# Designing an antibody Fv against a Pseudomonas DUF3969 family protein

Target sequence: MKMICVPLTLEAMRLLDINDCPDSLLETIHLTDEDYKKLLISGAVETINNTLGKIIDDYEDESINTNEDLIKALAIFKDHLTPENSSIMKKLIHLNTIAIKNHTGLFFFF

Starting Fv, with the heavy chain (HC) and light chain (LC) each numbered sequentially: VH: DVQLQQSGAELVRPGASVKLSCKASGYTSTNLYSHWVKQTPVHGLEWIGAIDIKYGDTAYSQKFKGKATKTADKSSSTAYMELRSLTSEDSAVYYCTIIVFQHREKLYWGQGTLVTVSS VL: DIVMTQSPKSMSMSVGERVTLSCKASENVHKWLSWYQQKPEQSPKLLIYGISNRHTGVPDRFTGSGSATDFTLTLSSVQAEDLADYYCGQNRGDALTFGAGTKLELK

This is the structural model for those sequences.
Amino acid sequence: MKMICVPLTLEAMRLLDINDCPDSLLETIHLTDEDYKKLLISGAVETINNTLGKIIDDYEDESINTNEDLIKALAIFKDHLTPENSSIMKKLIHLNTIAIKNHTGLFFFF
Amino acid sequence: DVQLQQSGAELVRPGASVKLSCKASGYTSTNLYSHWVKQTPVHGLEWIGAIDIKYGDTAYSQKFKGKATKTADKSSSTAYMELRSLTSEDSAVYYCTIIVFQHREKLYWGQGTLVTVSS
Amino acid sequence: DIVMTQSPKSMSMSVGERVTLSCKASENVHKWLSWYQQKPEQSPKLLIYGISNRHTGVPDRFTGSGSATDFTLTLSSVQAEDLADYYCGQNRGDALTFGAGTKLELK
């Protein structure tokens, strides 16, 4: 099952790095296969990978966890928002905003 | 540990509807992803669909679109499945399962709900 | 949908024998492969997750192995309480799919 999450505190992010974070300290979305396809078709993931040097793909876990990278990612998600993908893209924009506010990160478990 | 309590057995007439429930306990987060699985001797274990309990997003097996409707109540950590237009083919044991983030490779299973559709 | 194919359909064993069950996926399921035990009148119980990880309380005689599309559950020495149906299942995507099961019986 594909998931994207944001640690709600810096301590939660530290715990997540060692696979010991309580689920209550995370904001988590579950990606259906349909939403994952819409996200890929949007081009947002490819643009993030190219712009931020990330490897968000079907095989590896990845994160965006610096303030600079989170701000760039937020702009990319907003730029790739369409009516067709709005259900997933708006959730990603929301999670990205929480990560910026809490000084944590956006974590992809694909 | 997480425990799943499913609603009791149902004896129903053809053409009726039934609403099954699955309550998660021993878990304080609403970050739950719930599946429903049908078991019959003929078809074995068949996936019906899933729901994100917090956000209400659903996925359905193509076979069960139009037959099953999934809802959730995040305040009670309860997933629901309504089966409509029941026929004898719908007689089965129905299991709910959940995935929790910390152990996302594992499925937790409820005890099952027997649905019998009888004239 | 990812088709899961189990073999054999059933087998009869004596206590103490080594048992090997096969599960094949129609496409790569990565680490998202689990084995379940189901006894009469009970729900499926998790035995192995992530191909080879024993769930808490599962005896060491149960061993999972394999990769990509070919997977094996091995019981090193069958006990009477191991008589059950055994299923493999995958949860790589949002859809779950399961094998048809293997019934393990005593001679």

All structures and outcomes here are computed predictions, with none measured in an experiment.

## Trial 1

Q: HC F101, in CDR-H3, packs against target M3, C5, L16, D23, L26 and F109. LC H30 rests on target Y59, and HC K106 has no lasting contact. What do HC F101L, HC K106A and LC H30Y do to the starting design?

A: Predicted affinity decreases. HC L101 reaches only target M3, C5 and T28, while LC Y30 still meets target Y59. Thinner hydrophobic coverage may contribute, but the mutations cannot be judged separately.

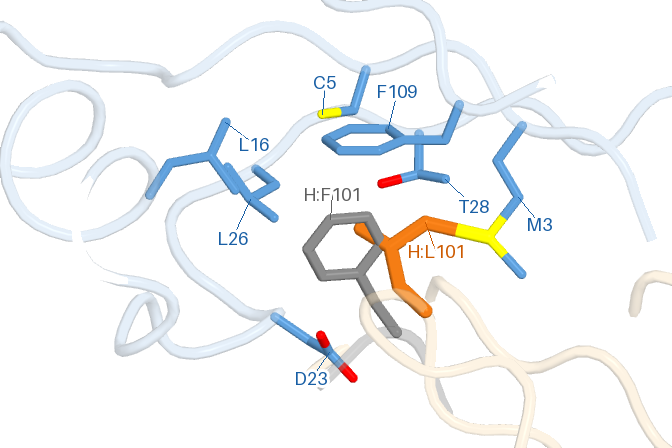
HC F101L near target M3, C5 and F109, with the old side chain gray, the new one orange and target residues blue. Only one of the repeated predictions is pictured each time, with dashes for its possible hydrogen bonds; the text goes by what most predictions agree on, which may be fewer bonds.

## Trial 2

Q: HC I99 grazes target M1 and M3. What if HC I99E accompanies HC F101L and LC H30Y?

A: This variant is predicted to bind worse, so the starting design remains the incumbent. HC E99 only brushes target M1, and HC L101 covers just target M3 and T28. An unpartnered charge near methionines is one possible cost.

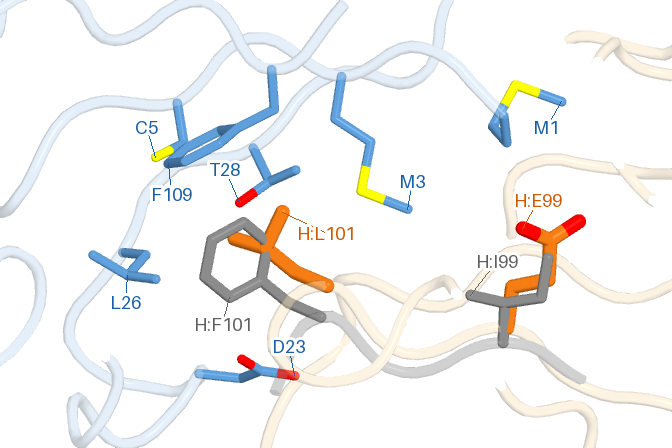
HC F101L and I99E near target M1, M3 and T28.

## Trial 3

Q: HC Y33 packs on target M1 and H30, HC K54 forms a salt bridge with target E27, and LC N91 hydrogen-bonds to target M1 through their backbones. How do HC Y33S, K54R and F101V fare with LC N91I?

A: They are expected to reduce affinity greatly. No reliable binding arrangement emerges, so new contacts cannot be assigned. Shrinking two interface aromatics at once may remove too much packing.

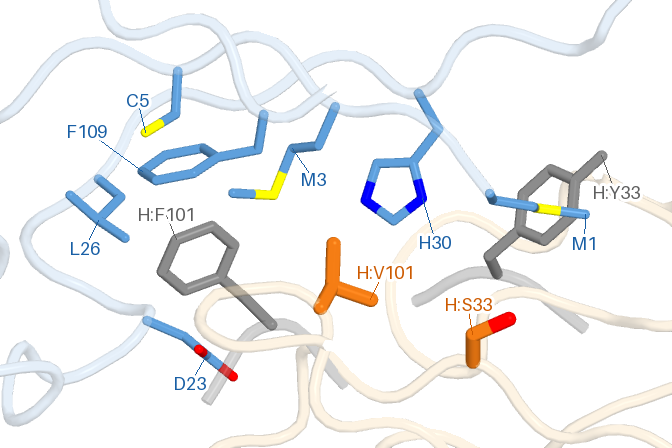
HC F101V and Y33S with target M1, M3, H30 and F109.

## Trial 4

Q: What does HC F101L do alone, replacing the ring that spans target M3, L16 and F109?

A: Predicted affinity is essentially unchanged, and the incumbent stays. The leucine packs on target M1, T28 and H30, while HC I99 settles against target M1 and HC Q102 against target D23. This repacking may offset the missing ring, and it suggests that leucine alone does not explain trials 1 and 2.

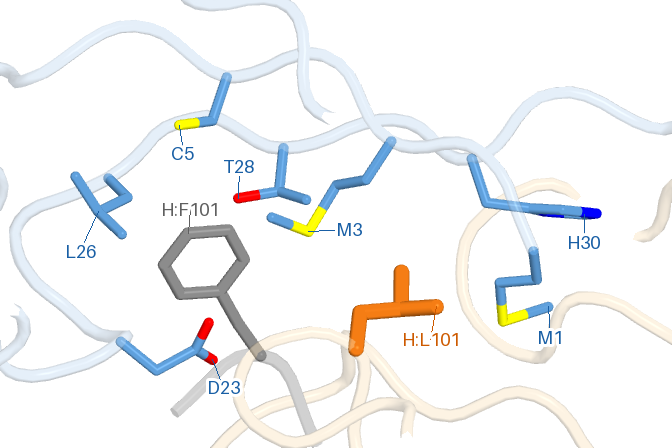
HC F101L among target M1, M3, T28 and H30.

## Trial 5

Q: HC A59, in CDR-H2, lies just within reach of target T32. What follows from HC A59S?

A: The mutation is expected to enhance affinity, making this the new incumbent. Serine touches target T32 just as lightly. A hydroxyl may suit this polar edge, but the contacts do not explain the gain.

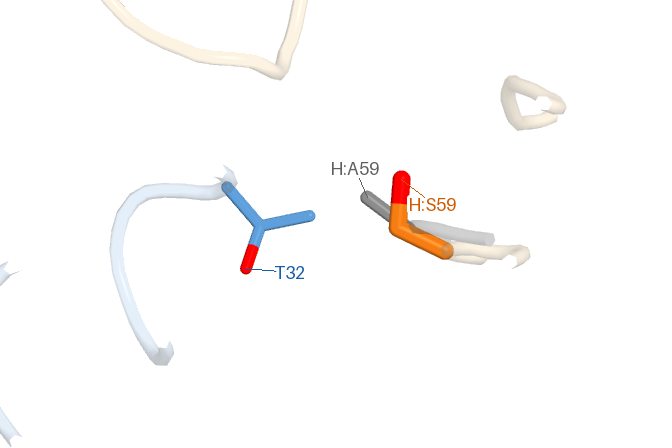
HC A59S beside target T32.

## Trial 6

Q: HC I99 skims target M1 and M3, HC V100 skims target D23, and LC H30 lies against target Y59. What happens with HC I99E, HC V100T and LC H30Y?

A: Predicted affinity decreases sharply. LC Y30 keeps the contact with target Y59, while HC E99 and T100 only graze target M1 and M3, respectively. Both CDR-H3 positions become more polar without hydrogen-bonding to the target, which may be costly.

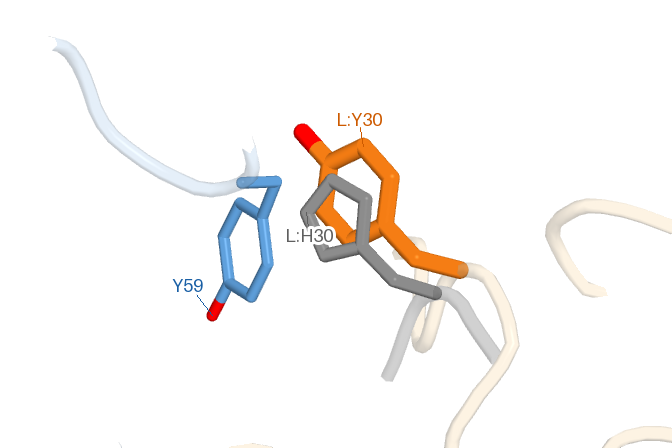
LC H30Y beside target Y59.

## Trial 7

Q: What is the effect of HC I99E alone, at the fringe of target M1 and M3?

A: The design is predicted to bind much worse. The glutamate hardly reaches target M1. HC R104 stops packing on target M3 and F109, and HC Q102 trades its backbone hydrogen bond to target D23 for a bond to target N19. In this setting, the acid seems to unsettle the loop while finding no partner.

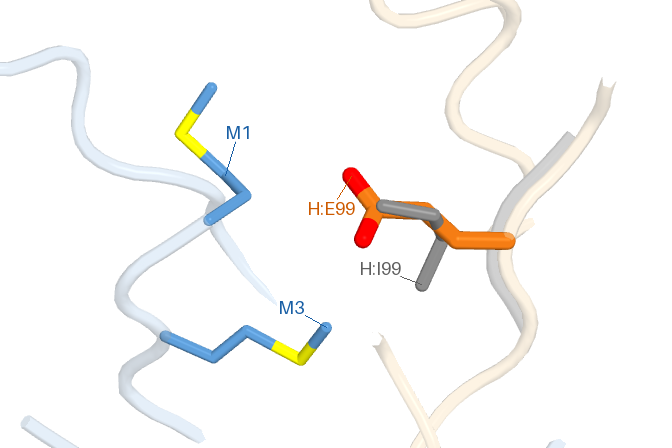
HC I99E near target M1 and M3.

## Trial 8

Q: HC Y27 hydrogen-bonds to target D23, and HC R104 packs on target M3 and F109. LC R92 forms a salt bridge with target D58, and LC D94 contacts target M1, T32 and D33. What about HC Y27R and R104Y with LC R92Y and D94Y?

A: A large decrease in affinity is predicted, and the complex cannot be placed with confidence. Losing the salt bridge and crowding CDR-L3 with rings are plausible causes, though neither is tested alone.

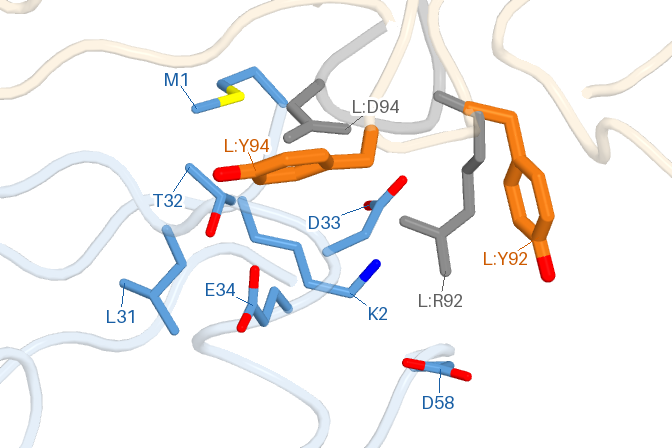
LC D94Y and R92Y near target M1, D33 and D58, with the variant overlaid on the earlier design's pose.

## Trial 9

Q: HC Y27 engages target D23, HC I99 and F101 face target M3, and LC H30 meets target Y59. How do HC Y27H, I99L and F101N perform with LC H30R?

A: The set is expected to reduce affinity. HC H27 loses the target, and HC N101 hydrogen-bonds to target T28 but gives up much of the hydrophobic patch. HC L99 packs on target M1, and LC R30 bonds to the backbone of target D58, Y59 and F110, apparently without making up for the losses.

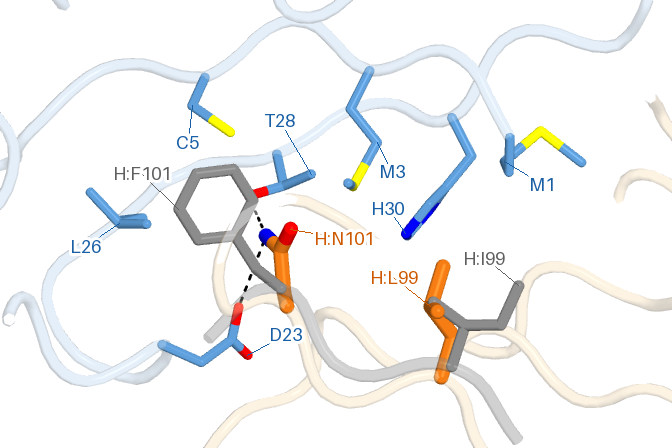
HC F101N and I99L near target M1, M3, D23 and T28.

## Trial 10

Q: HC V100 makes only glancing contact with target D23. What does HC V100T do alone?

A: Predicted affinity decreases. Threonine brushes target M3 and D23 without hydrogen-bonding to either. Its shape resembles valine's, so the likely cost here is a hydroxyl that sheds water without finding a partner.

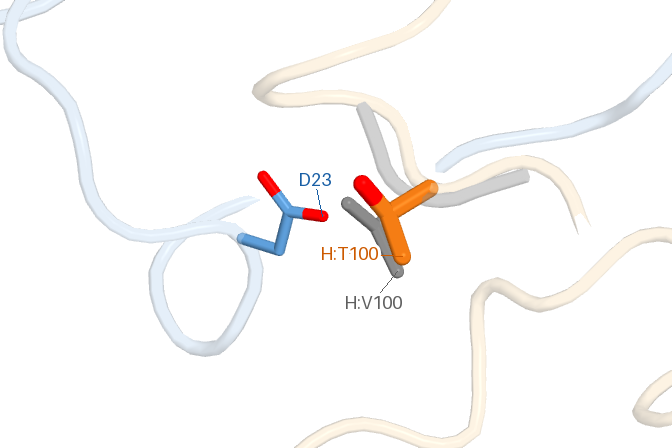
HC V100T beside target D23.

## Trial 11

Q: HC S59 and V100 lightly touch target T32 and D23, respectively, HC F101 covers the patch around target M3, and HC K106 has no stable partner. What comes of HC S59A, V100T, F101L and K106A?

A: This combination is predicted to bind far worse. HC L101 packs only on target M3 and C5, and HC R104 leaves target M3 and F109. Undoing the favorable serine and adding an unpaired threonine probably compound these losses.

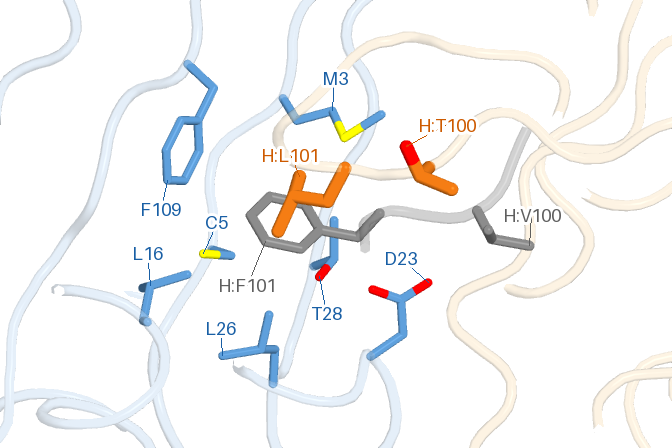
HC F101L and V100T near target M3, C5, D23 and F109.

## Trial 12

Q: HC Y27 bonds to target D23, and HC N31 to the backbone of target D23, L26 and T28. HC L32 grazes target H30, and HC D57 pairs with target K91. What results from HC Y27L, N31S, L32Y and D57G?

A: Predicted affinity decreases steeply. HC L27 and G57 make no lasting contact, and HC S31 and Y32 only skim the target. Leucine's side chain cannot donate a hydrogen bond, serine is shorter than asparagine and glycine has no charge, so the loss of polar anchors is the likely cause.

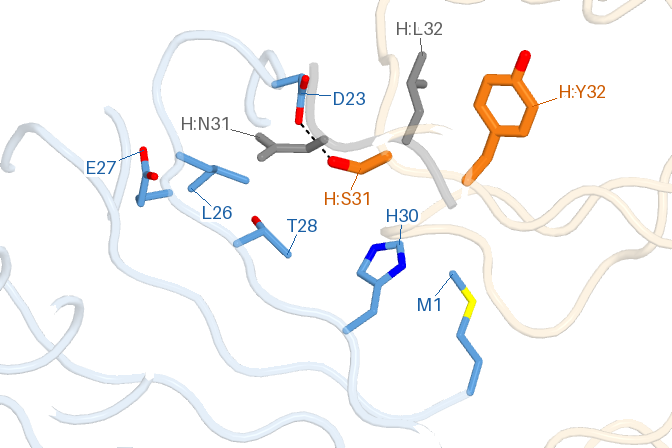
HC N31S and L32Y near target D23, L26, T28 and H30.

## Trial 13

Q: HC N31 bonds to the target backbone, and HC V100 sits near target D23. HC Y55 bonds to target E27 and packs on target I29 and K91, while HC R104 covers target M3 and F109. What do HC N31D, Y55H, V100H and R104N do?

A: They are expected to reduce affinity markedly, and no dependable pose is found. One suspect is HC D31, which replaces a hydrogen-bond donor with a negative charge close to target D23.

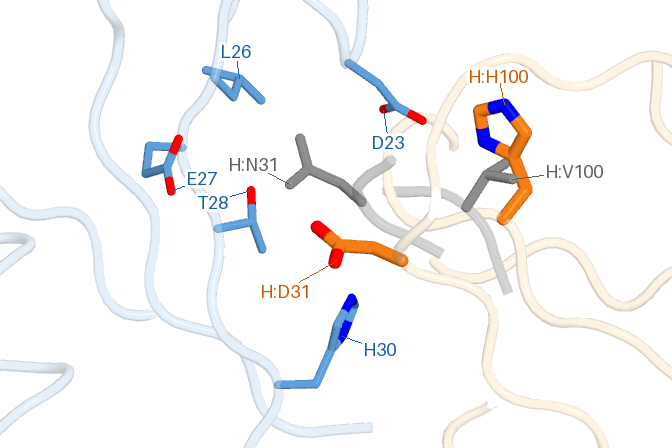
HC N31D and V100H with target D23, L26 and T28.

## Trial 14

Q: HC S34 has no steady contact with the target, HC F101 lies across the patch around target M3, and LC H30 packs on target Y59. How do HC S34M, HC F101L and LC H30Y fare?

A: Predicted affinity increases, and all three pass into the new incumbent. HC L101 packs on target M3, C5 and F109, LC Y30 stays on target Y59, and HC S29 and N31 gain hydrogen bonds to target D23. HC M34 remains out of contact and might adjust CDR-H1 from within, but it is never tested alone.

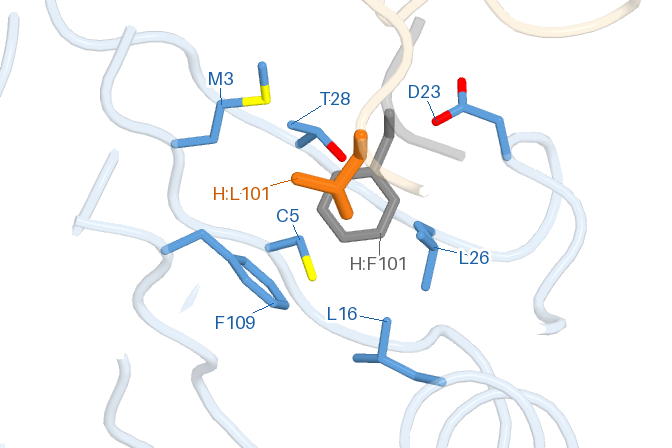
HC F101L against target M3, C5 and F109.

## Trial 15

Q: HC K54 forms a salt bridge with target E27 and bonds to the backbone of target T28. What does HC K54G change?

A: The variant is predicted to bind about as well, and the incumbent is kept. Glycine loses both interactions, while HC N31 and D52 gain hydrogen bonds to target H30. These may compensate, or the salt bridge may be worth little in competition with water.

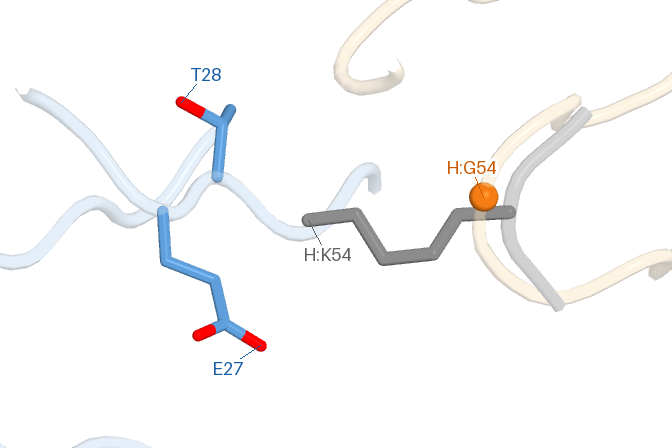
HC K54G beside target E27 and T28.

## Trial 16

Q: LC Y30, in CDR-L1, packs against target Y59. What is the effect of LC Y30E?

A: Predicted affinity holds roughly level, so tyrosine stays. Glutamate makes no persistent contact, and HC D52 gains a hydrogen bond to target H30. The aromatic pairing appears dispensable.

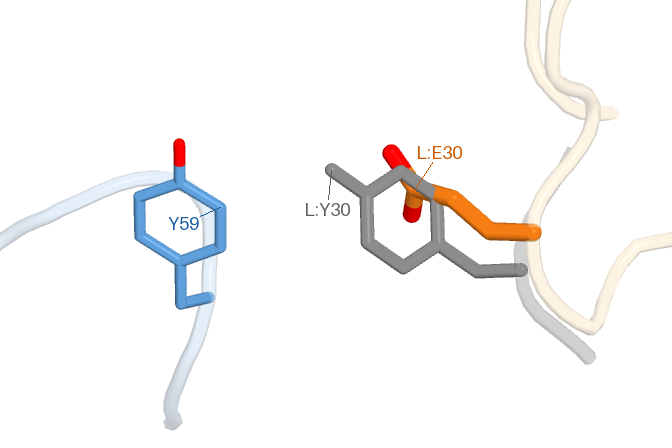
LC Y30E beside target Y59.

## Trial 17

Q: HC L32 and D52 lightly touch target H30, HC Y55 engages target E27, I29 and K91, and LC Y30 meets target Y59. What happens with HC L32I, D52E and Y55K plus LC Y30I?

A: The design is predicted to bind worse. HC E52 packs on target H30 and LC I30 on target D58 and Y59, but HC I32 loses contact. HC K55 bonds only to the backbone of target T28. Giving up the tyrosine's combined packing and hydrogen bonding may outweigh the gains.

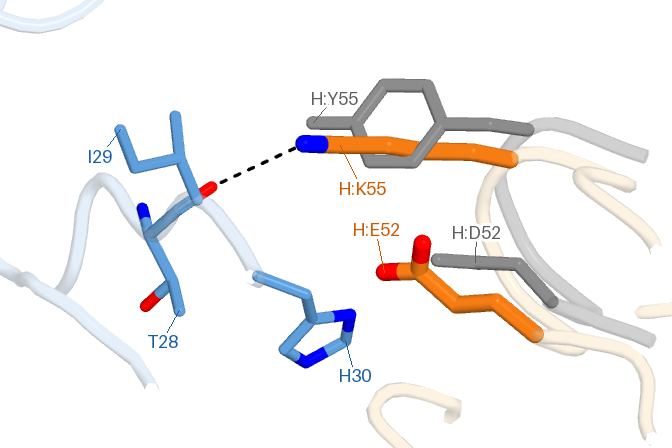
HC Y55K and D52E near target T28, I29 and H30, with the old binder overlaid on the new pose.

## Trial 18

Q: HC I99 grazes target M3, and LC G93 grazes target M1 and D33. HC V100 and LC H55 have no steady contacts. What do HC I99E and V100T do alongside LC H55Y and G93S?

A: Together they are expected to enhance affinity, and the variant becomes the incumbent. HC E99 packs on target M1 and bonds through its backbone to target H30. HC T100 hydrogen-bonds to target D23 and LC S93 to target D33, while LC Y55 stays out of contact.

Both HC mutations lowered predicted affinity singly in an earlier design. The changed surroundings may now let them settle against the target, though no one mutation can be credited.

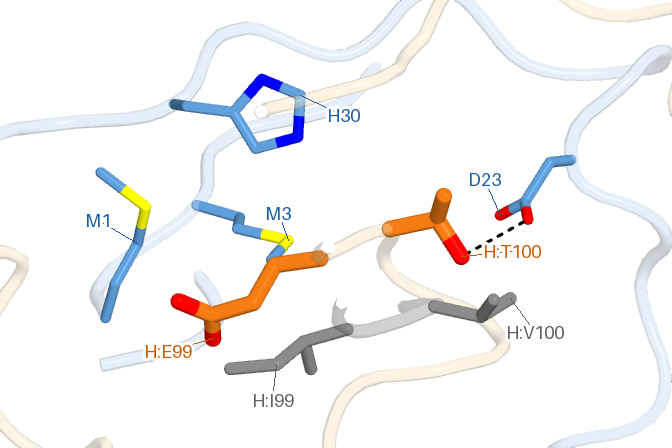
HC I99E and V100T with target M1, M3, D23 and H30.

## What this target wants from a binder

The best design comes from trial 18 and is predicted to bind far better than the start. It carries HC S34M, A59S, I99E, V100T and F101L, with LC H30Y, H55Y and G93S.

Final sequence: VH: DVQLQQSGAELVRPGASVKLSCKASGYTSTNLYMHWVKQTPVHGLEWIGAIDIKYGDTSYSQKFKGKATKTADKSSSTAYMELRSLTSEDSAVYYCTIETLQHREKLYWGQGTLVTVSS VL: DIVMTQSPKSMSMSVGERVTLSCKASENVYKWLSWYQQKPEQSPKLLIYGISNRYTGVPDRFTGSGSATDFTLTLSSVQAEDLADYYCGQNRSDALTFGAGTKLELK

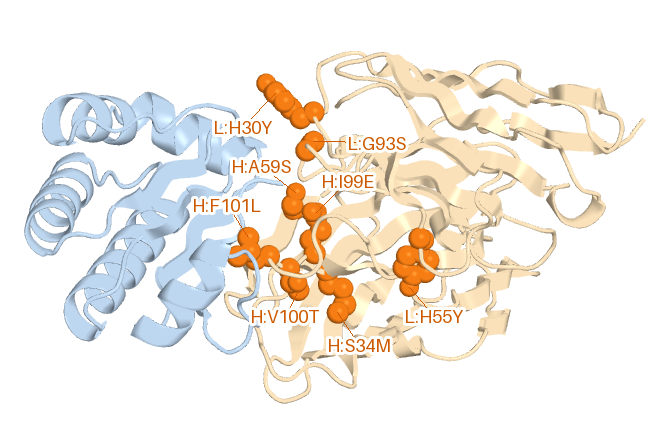
The final complex, with the target pale blue, the binder pale orange and side chains that differ from the start as orange spheres.

The predictions favor hydrogen-bond donors around target D23 and the nearby backbone, supplied by HC Y27, N31, T100 and the backbone of HC Q102. Target M3 and F109 call for nonpolar packing, from leucine or phenylalanine at HC 101 and the long side chain of HC R104.

Tyrosines suit HC 33, against target M1 and H30, and HC 55, between target E27 and K91. Complementary charges pair HC D57 with target K91 and LC R92 with target D58. The backbones of LC N91 and R92 hold target M1, and small hydroxyl side chains fit HC 59 and LC 93. Much of this support comes from modelled contacts and grouped mutations, so individual contributions remain uncertain.

HC 54 and LC 30 appear to tolerate change. The predictions disfavor replacing several anchors at once, and adding polar groups at HC 99 or 100 where the surrounding loops leave them without useful contacts.